# Fitting an antibody to the helical surface of FlgC

A methionine, flexible and hydrophobic, sat among leucine, isoleucine and alanine side chains on the target, the flagellar basal-body rod protein FlgC. The binder was an antibody Fv, numbered here sequentially along each chain. All structures and binding effects were computed, and only experiments could confirm them.

Target sequence: MVEILSGIRTTASALTAERTRLDVIAENIANAQTTRGPDGGPYRRRVVVFETVLQNAVGRAGPGEAPAAVRVARIQTDPRPLLLVYRPGHPDADANGMVAMPNINVHEEMADLIAASRAYEANLAVVKNARAMAMQTLAIGKR

Starting design: VH: EVQLQESGPSLVKPSQTLSLTCSVTGDSITNDFWSWIRKFPGNKLEYMGYISLIGSTYYHPSLKSRISITRDTSKNQYYLQLNSVTTEDTATYYCARSLYGYWGQGTSVTVSS VL: DIVLTQSPATLSVTPGDSVSLSCRASQSVSKYLHWYQQKSHESPRLLIKYASQSVSGIPSRFSGSGSGTDFTLSINSVETEDFGMYFCQQSNQLPLTFGGGTKLEIK

Backbone model:
């Protein structure tokens, strides 16, 4: 029972982190051509940074085996430079006729979204199955 | 295999809201991006936007103030809502799978008094 | 927005002729350029994807070439069922954009 519940919490943490990643990727796609965002400058690709939280004080089974939860540490901008494109008639063009565009490849971002969604659905299925097993075990015990 | 079928009114009055349904069979709408595209008289095509496999949306900037794309995953349908229509919104409206490829049959919508 | 310019606007040919249709993009779309055929009262039909990749169920007389800004759809030995409108479409960036079309008609 404890191992099933610990596994549910670890996977639930991963689901929350993966959902955040899905939302960030979707926002990047929608803003792949945004030259003037809310801050007045071009949209910058956002990246989710994950961190591992060790749970050694809780649920540790033995030496060298540490249950870990994953969470979003932060959402940061992609440090790679913007894409400069020669568009002299563009309203956001600089004195040299260059427009700073988000450095986002829509096809790569869409592929990432599909892949991340598959991972999310797989983890969701694991949580649902583990919860169903736990509920069946609890129902037998009430008898 | 995948089939898309548009449905909705063929006539809408100016200032009203155009509401269309795309019914999808042969695949789940949670597996891909799903688009709305329209063809004006004179054969000009305009991409209106999409709803993604996770329900996030993209709208063409020229339509952003009056367009809404939603879905019902239990019915495997997604929807177009276009507010405050004018005669310039008269077009054939298509639903489409992904960012390219397969289109529905289209539904003709006239905006007229 | 990426502007796709198709030429010629109309192409009159005799069945059996081989033809080339041009699509030019206002900026690079890499290979993310697709070709469609649309006949009267029908939805667009995908002919070529990713500039040059064949599509299942499409006759081999249709082929595509190009990358970046200049793309060509070729029809080897036009048949009577090939007459209609042809559009290019880019998927390199949002919003997706379409060419103005080339009408292929019988001479």
């Amino acid at each position: 029972m404890v191992e099933i519940l610990s596994g549910i919490r670890t996977t639930a943490s991963a689901l929350t982190a993966e959902r955040t990643r899905l939302d960030v990727i979707a926002e990047n796609i929608a803003n792949a051509q945004t030259t003037r965002g809310p801050d007045g400058g071009p949209y910058r690709r956002r990246v989710v940074v994950f961190e591992t939280v060790l749970q050694n004080a809780v649920g540790r089974a033995g030496p060298g085996e540490a249950p870990a939860a994953v969470r979003v540490a932060r959402i940061q901008t992609d440090p790679r430079p913007l894409l400069l494109v020669y568009r002299p008639g563009h309203p956001d063009a600089d004195a040299n006729g260059m427009v700073a565009m988000p450095n986002i490849n829509v096809h790569e971002e869409m592929a990432d979204l599909i892949a991340a969604s598959r991972a999310y659905e797989a983890n969701l299925a694991v949580v649902k199955n583990a919860r169903a097993m736990a509920m069946q075990t609890l129902a037998i015990g009430k008898r | 295999e995948v089939q898309l079928q548009e449905s909705g009114p063929s006539l809408v009055k100016p200032s009203q809201t155009l509401s269309l349904t795309c019914s999808v069979t042969g695949d789940s709408i949670t597996n891909d991006f799903w688009s709305w595209i329209r063809k004006f008289p004179g054969n000009k095509l305009e991409y209106m936007g999409y709803i993604s496999l996770i329900g996030s949306t993209y709208y063409h900037p020229s339509l952003k103030s009056r367009i809404s794309i939603t879905r019902d995953t239990s019915k495997n349908q997604y929807y177009l809502q276009l507010n405050s229509v004018t005669t310039e919104d008269t077009a054939t409206y298509y639903c489409a799978r992904s960012l390219y490829g397969y289109w529905g049959q289209g539904t003709s919508v006239t905006v007229s008094s | 927005d990426i502007v796709l310019t198709q030429s010629p606007a109309t192409l009159s040919v005799t069945p059996g002729d081989s033809v080339s249709l041009s699509c030019r993009a206002s900026q690079s779309v890499s290979k993310y350029l697709h070709w469609y055929q649309q006949k009267s009262h029908e939805s667009p039909r995908l002919l070529i994807k990713y500039a040059s990749q064949s599509v299942s169920g499409i006759p081999s007389r249709f082929s595509g070439s190009g990358s970046g800004t200049d793309f060509t759809l070729s029809i080897n030995s036009v048949e009577t069922e090939d007459f209609g409108m042809y559009f290019c479409q880019q998927s390199n960036q949002l919003p997706l954009t379409f060419g103005g079309g080339t009408k292929l008609e019988i001479k």

Residues labelled heavy or light belong to the antibody, and all others to FlgC. In the starting model, heavy Phe33 lay against that methionine, Met110, along with Ile29 and Leu113. Heavy Leu53 met Leu113 and Ile114, while the backbone of light Ser91 hydrogen-bonded to His107. This design was the first running best.

## Heavy S56T + light S91N

Heavy S56T + light S91N was predicted to weaken binding greatly. Heavy Ser56 in CDR-H2 had only grazed Ala26, whereas light Ser91 in CDR-L3 had bonded to His107. The candidate could not be placed reliably on FlgC. A larger asparagine may have crowded the histidine, but neither edit was tested alone.

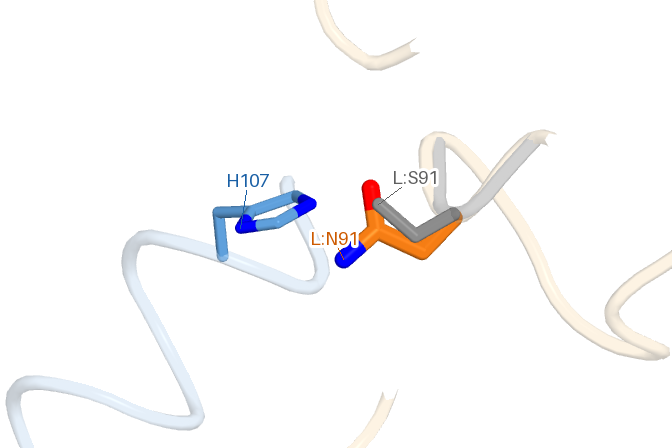
Light S91N beside His107, with the old side chain gray, the new one orange and target residues blue. These views use one predicted model apiece and draw its polar contacts as dashes; the text follows the consensus of the predictions, so the two can differ.

## Light L94F

Predicted affinity fell sharply with light L94F. The CDR-L3 leucine had brushed Ile29 and Gln33, and its replacement gave no dependable binding geometry. Sparse contact, it seemed, did not guarantee room for a rigid ring.

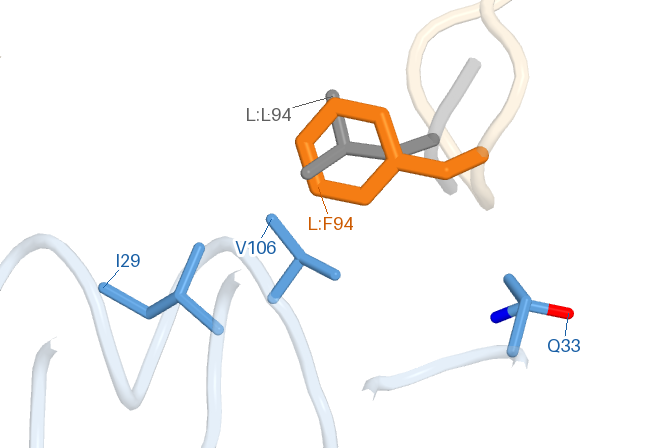
Light L94F with target Ile29, Gln33 and Val106.

## Heavy F33M

Heavy F33M was predicted to destabilize the complex severely. The CDR-H1 phenylalanine had bridged Ile29, Met110 and Leu113; with methionine, the antibody's placement became uncertain. Both side chains are hydrophobic, so the ring's shape and rigidity probably mattered.

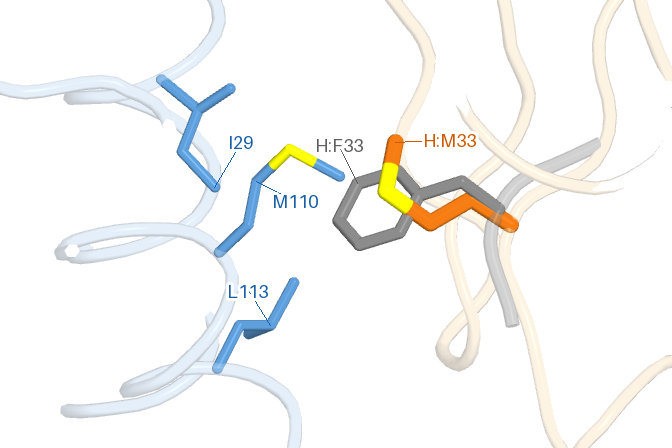
Heavy F33M with target Ile29, Met110 and Leu113.

## Light L96F

Predicted affinity rose with light L96F. The CDR-L3 leucine had made no consistent target contact, but phenylalanine reached Met110, plausibly because an aromatic face suits methionine's polarizable sulfur.

Elsewhere, heavy Leu99 gained contact with His107, and light Tyr32 gained packing and a hydrogen bond with Glu108. Packing was lost between heavy Tyr50 and Ile29, heavy Ile54 and Leu22, and light Gln93 and Gln33. This candidate became the running best.

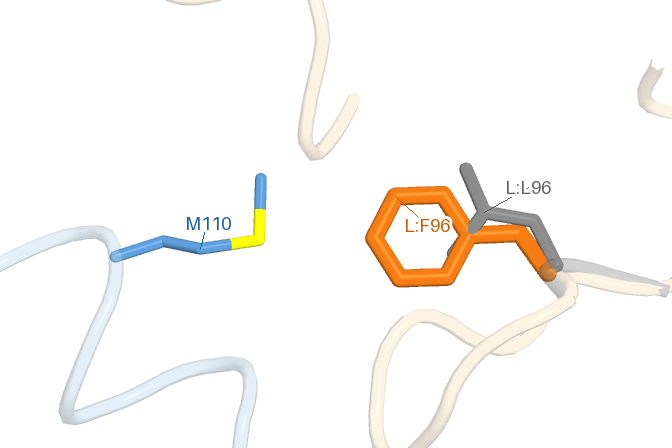
Light L96F beside target Met110.

## Heavy F33Y + L53I

With heavy F33Y + L53I, predicted affinity decreased steeply. In the running best, heavy Phe33 covered Met110, Leu113 and Ile114, and heavy Leu53 in CDR-H2 met Leu113, Ile114 and Ser117. No trustworthy arrangement emerged for the candidate. Either burying a hydroxyl or moving a branch nearer the backbone could have disturbed this largely nonpolar patch.

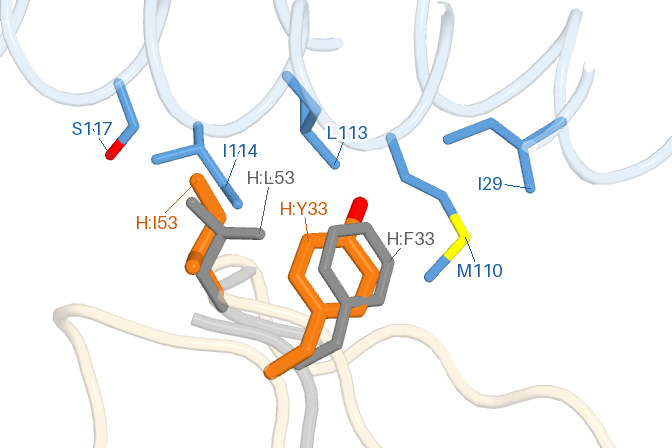
Heavy F33Y + L53I with target Met110, Leu113, Ile114 and Ser117.

## Heavy L53Y

Heavy L53Y was predicted to weaken binding. Tyrosine kept Leu113 and Ser117 but exchanged Ile114 for Leu22. Heavy Asp27 gained a salt bridge to Arg118, among other new contacts, while light Asn92 lost its hydrogen bond to Asn105 and light Tyr32 its packing against Glu108. The bulkier residue may have favored heavy-chain contacts at the light chain's expense.

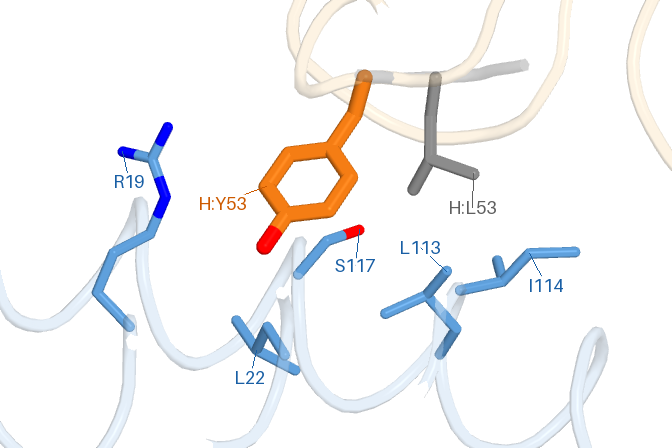
Heavy L53Y with target Leu22, Leu113, Ile114 and Ser117.

## Heavy F33E + S98Y

Heavy F33E + S98Y brought a large fall in predicted affinity. The model could not settle on a bound position. Glutamate put a charge where phenylalanine had met Met110, Leu113 and Ile114, a likely penalty. Tyrosine also added bulk in CDR-H3, where heavy Ser98 had lacked any regular target contact.

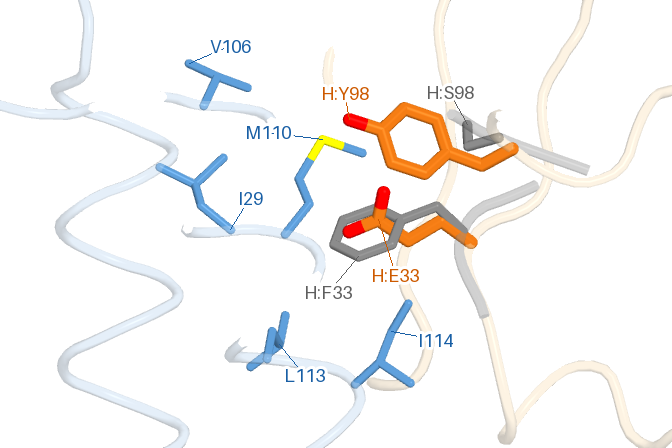
Heavy F33E + S98Y with target Val106, Met110, Leu113 and Ile114.

## Light Y32F

Light Y32F left predicted affinity essentially unchanged. The CDR-L1 ring still rested on His107, but both packing and hydrogen bonding with Glu108 disappeared. That bond apparently contributed little, as is common when water competes for the same groups. The running best kept tyrosine.

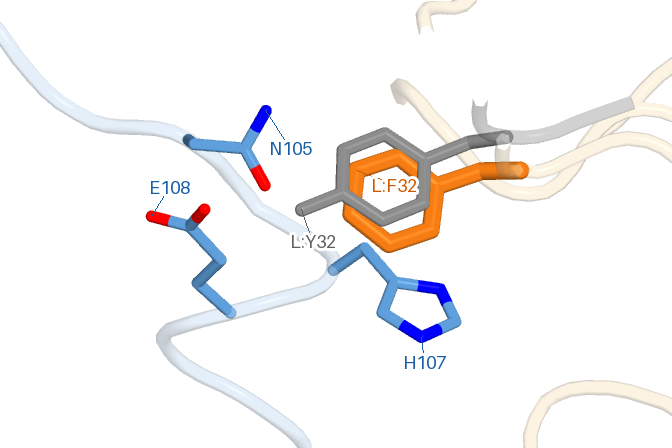
Light Y32F with target Asn105, His107 and Glu108.

## Heavy N31R + S52D

Together, heavy N31R + S52D were predicted to destabilize the complex strongly. In CDR-H1, arginine retained asparagine's glancing contact with Ile114 and just reached Glu121. In CDR-H2, aspartate skimmed Ala26 and Leu113, where serine had made no lasting contact. A carboxylate near nonpolar residues could be costly, though such faint contacts did not establish the cause.

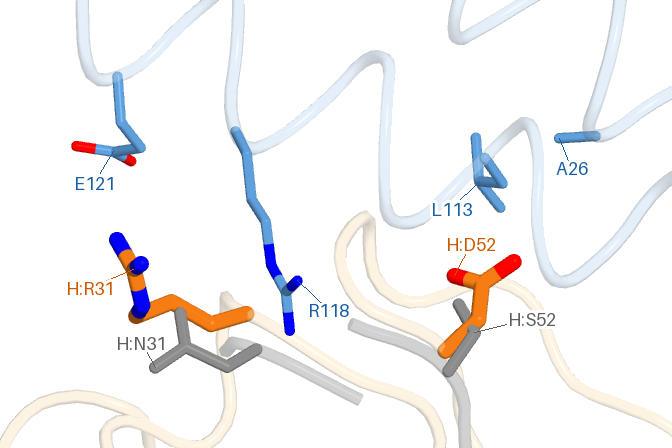
Heavy N31R + S52D with target Ala26, Leu113, Arg118 and Glu121.

## Heavy F33L + light N92D

Predicted affinity fell far below the running best with heavy F33L + light N92D. One edit removed the ring over Met110, Leu113 and Ile114; the other replaced the CDR-L3 amide bonded to Asn105 with a charge. Either could have been responsible, and the modelled complex was too uncertain to reveal new contacts.

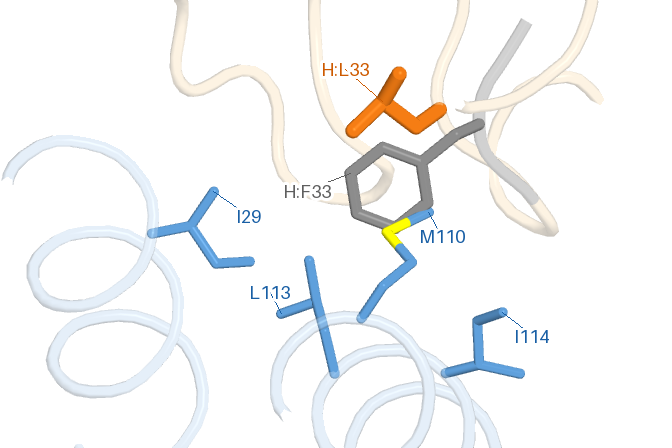
Heavy F33L with target Ile29, Met110, Leu113 and Ile114.

## Heavy N31D + S56F

Heavy N31D + S56F was predicted to strengthen binding. Heavy Ser56 had no persistent target partner, whereas phenylalanine lay across Ala26, Ile29 and Leu113. Heavy Asp31 merely grazed Ile114, as asparagine had. Covering more hydrophobic surface seemed the likelier explanation, although the edits were never separated. Both joined light L96F in the running best.

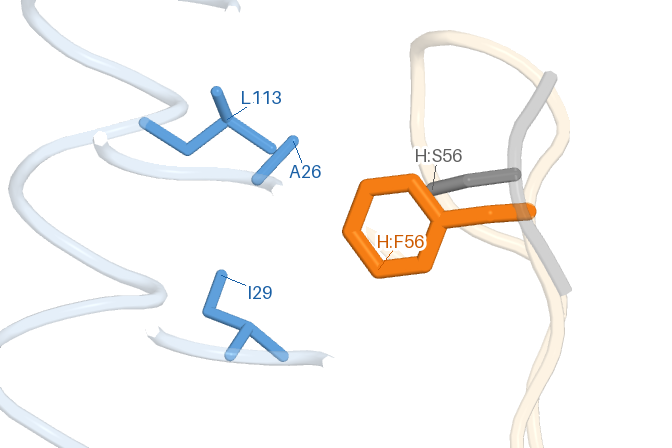
Heavy S56F with target Ala26, Ile29 and Leu113.

## Heavy L53M + L99F

For heavy L53M + L99F, predicted affinity decreased greatly. Heavy Leu53 had fitted against Leu113 and Ile114, and heavy Leu99 in CDR-H3 against His107, Met110 and Ala111. The candidate found no convincing orientation, suggesting that preserving hydrophobicity was insufficient when shapes changed.

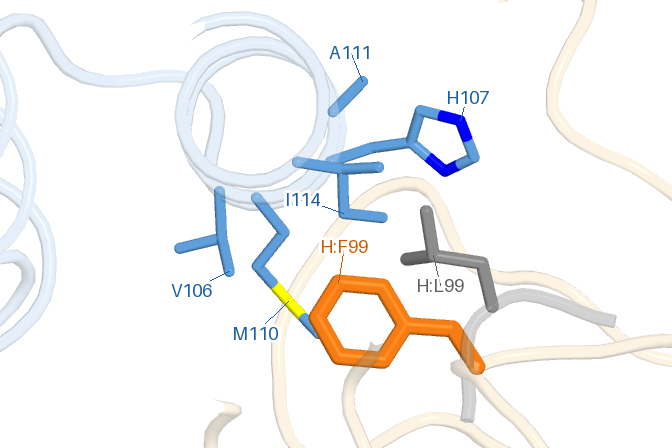
Heavy L99F with target His107, Met110 and Ala111.

## Heavy L99F + light S30N

Heavy L99F + light S30N was predicted to weaken binding severely. The new ring retained His107 and Met110 but lost Ala111, while light position 30 in CDR-L1 made no sustained contact before or after. Despite gains elsewhere, heavy Phe33 lost Ile114, and heavy Phe56 lost Ile29 and Leu113, hinting at a disturbance spreading across the interface.

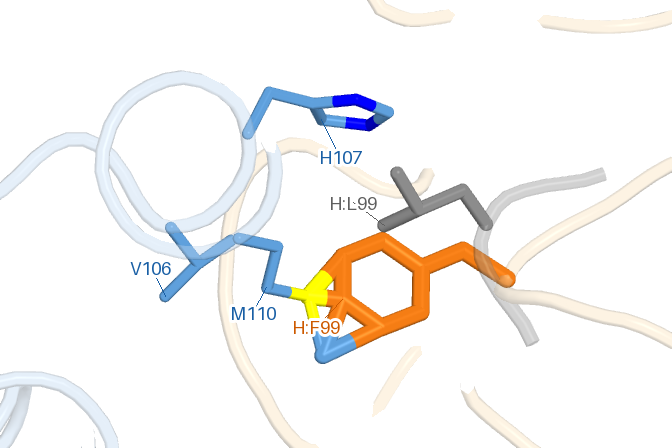
Heavy L99F with target Val106, His107 and Met110.

## Heavy L99F

With heavy L99F alone, predicted affinity again fell steeply. Phenylalanine kept Met110 but traded His107 and Ala111 for Val106, and the antibody shifted on FlgC. Heavy Ile54 gained contacts and heavy Phe33 swapped Ile114 for Ile29, while heavy Tyr50 lost Met110 and heavy Phe56 lost Ile29. This edit therefore sufficed for a large predicted loss, perhaps because the ring could not fit without displacing its neighbors.

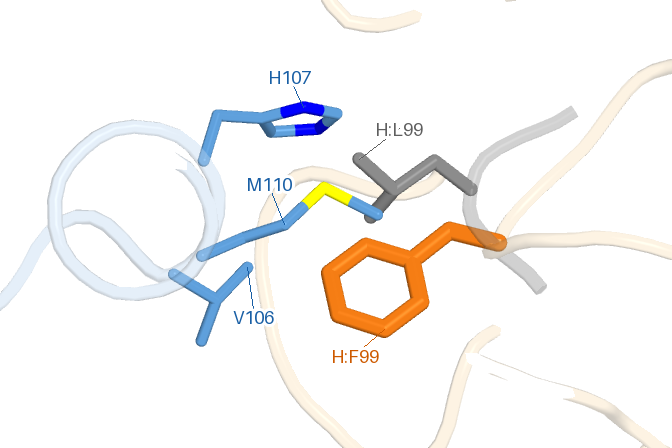
Heavy L99F beside target Val106, His107 and Met110.

## Light Y32N + Y50R

Light Y32N + Y50R was predicted to destabilize the complex greatly. Asparagine still touched His107 but lost Glu108. In CDR-L2, arginine preserved tyrosine's hydrogen bond to His107 without its packing. Light Ser91 also lost its backbone bond to His107, and heavy Leu99 lost Ala111. New contacts from heavy Tyr100 and light Leu94 apparently could not compensate for removing two rings around the histidine.

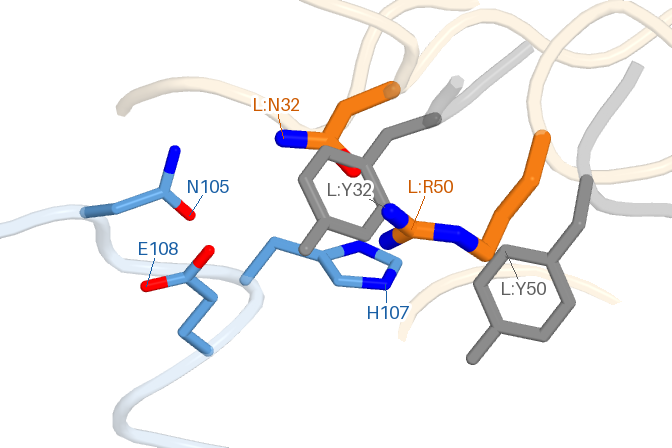
Light Y32N + Y50R with target Asn105, His107 and Glu108.

## Heavy N31D + S56F + light L96F

The best design overall carried heavy N31D + S56F + light L96F. Its predicted affinity had increased greatly over the start, with moderate confidence in the modelled interface.

Final design: VH: EVQLQESGPSLVKPSQTLSLTCSVTGDSITDDFWSWIRKFPGNKLEYMGYISLIGFTYYHPSLKSRISITRDTSKNQYYLQLNSVTTEDTATYYCARSLYGYWGQGTSVTVSS VL: DIVLTQSPATLSVTPGDSVSLSCRASQSVSKYLHWYQQKSHESPRLLIKYASQSVSGIPSRFSGSGSGTDFTLSINSVETEDFGMYFCQQSNQLPFTFGGGTKLEIK

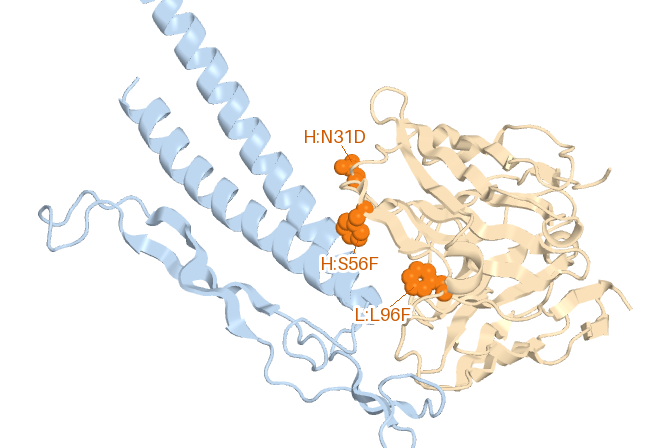
The final complex, with FlgC pale blue, the antibody pale orange and the side chains changed from the start as orange spheres.

## What FlgC wanted from a binder

The predictions favored closely fitted hydrophobic side chains around Met110, Leu113 and Ile114: phenylalanine at heavy 33 and light 96, and leucine at heavy 53 and 99, supported by heavy Tyr50. Heavy Phe56, introduced alongside heavy Asp31, extended this cover to Ala26 and Ile29, and light Leu94 met Val106.

At the polar edge, they favored rings at light 32 and 50 around His107, with either tyrosine or phenylalanine serving at 32. Hydrogen bonds ran from light Tyr50 and Ser91 to His107, and from light Asn92 to Asn105.

The predictions argued against replacing heavy Phe33 or enlarging the leucines at heavy 53, heavy 99 and light 94 into rings. Charges at heavy 33 or 52 also looked unfavorable, though that evidence came only from paired edits. New rings fared best where they reached nonpolar surface without replacing a side chain already in contact.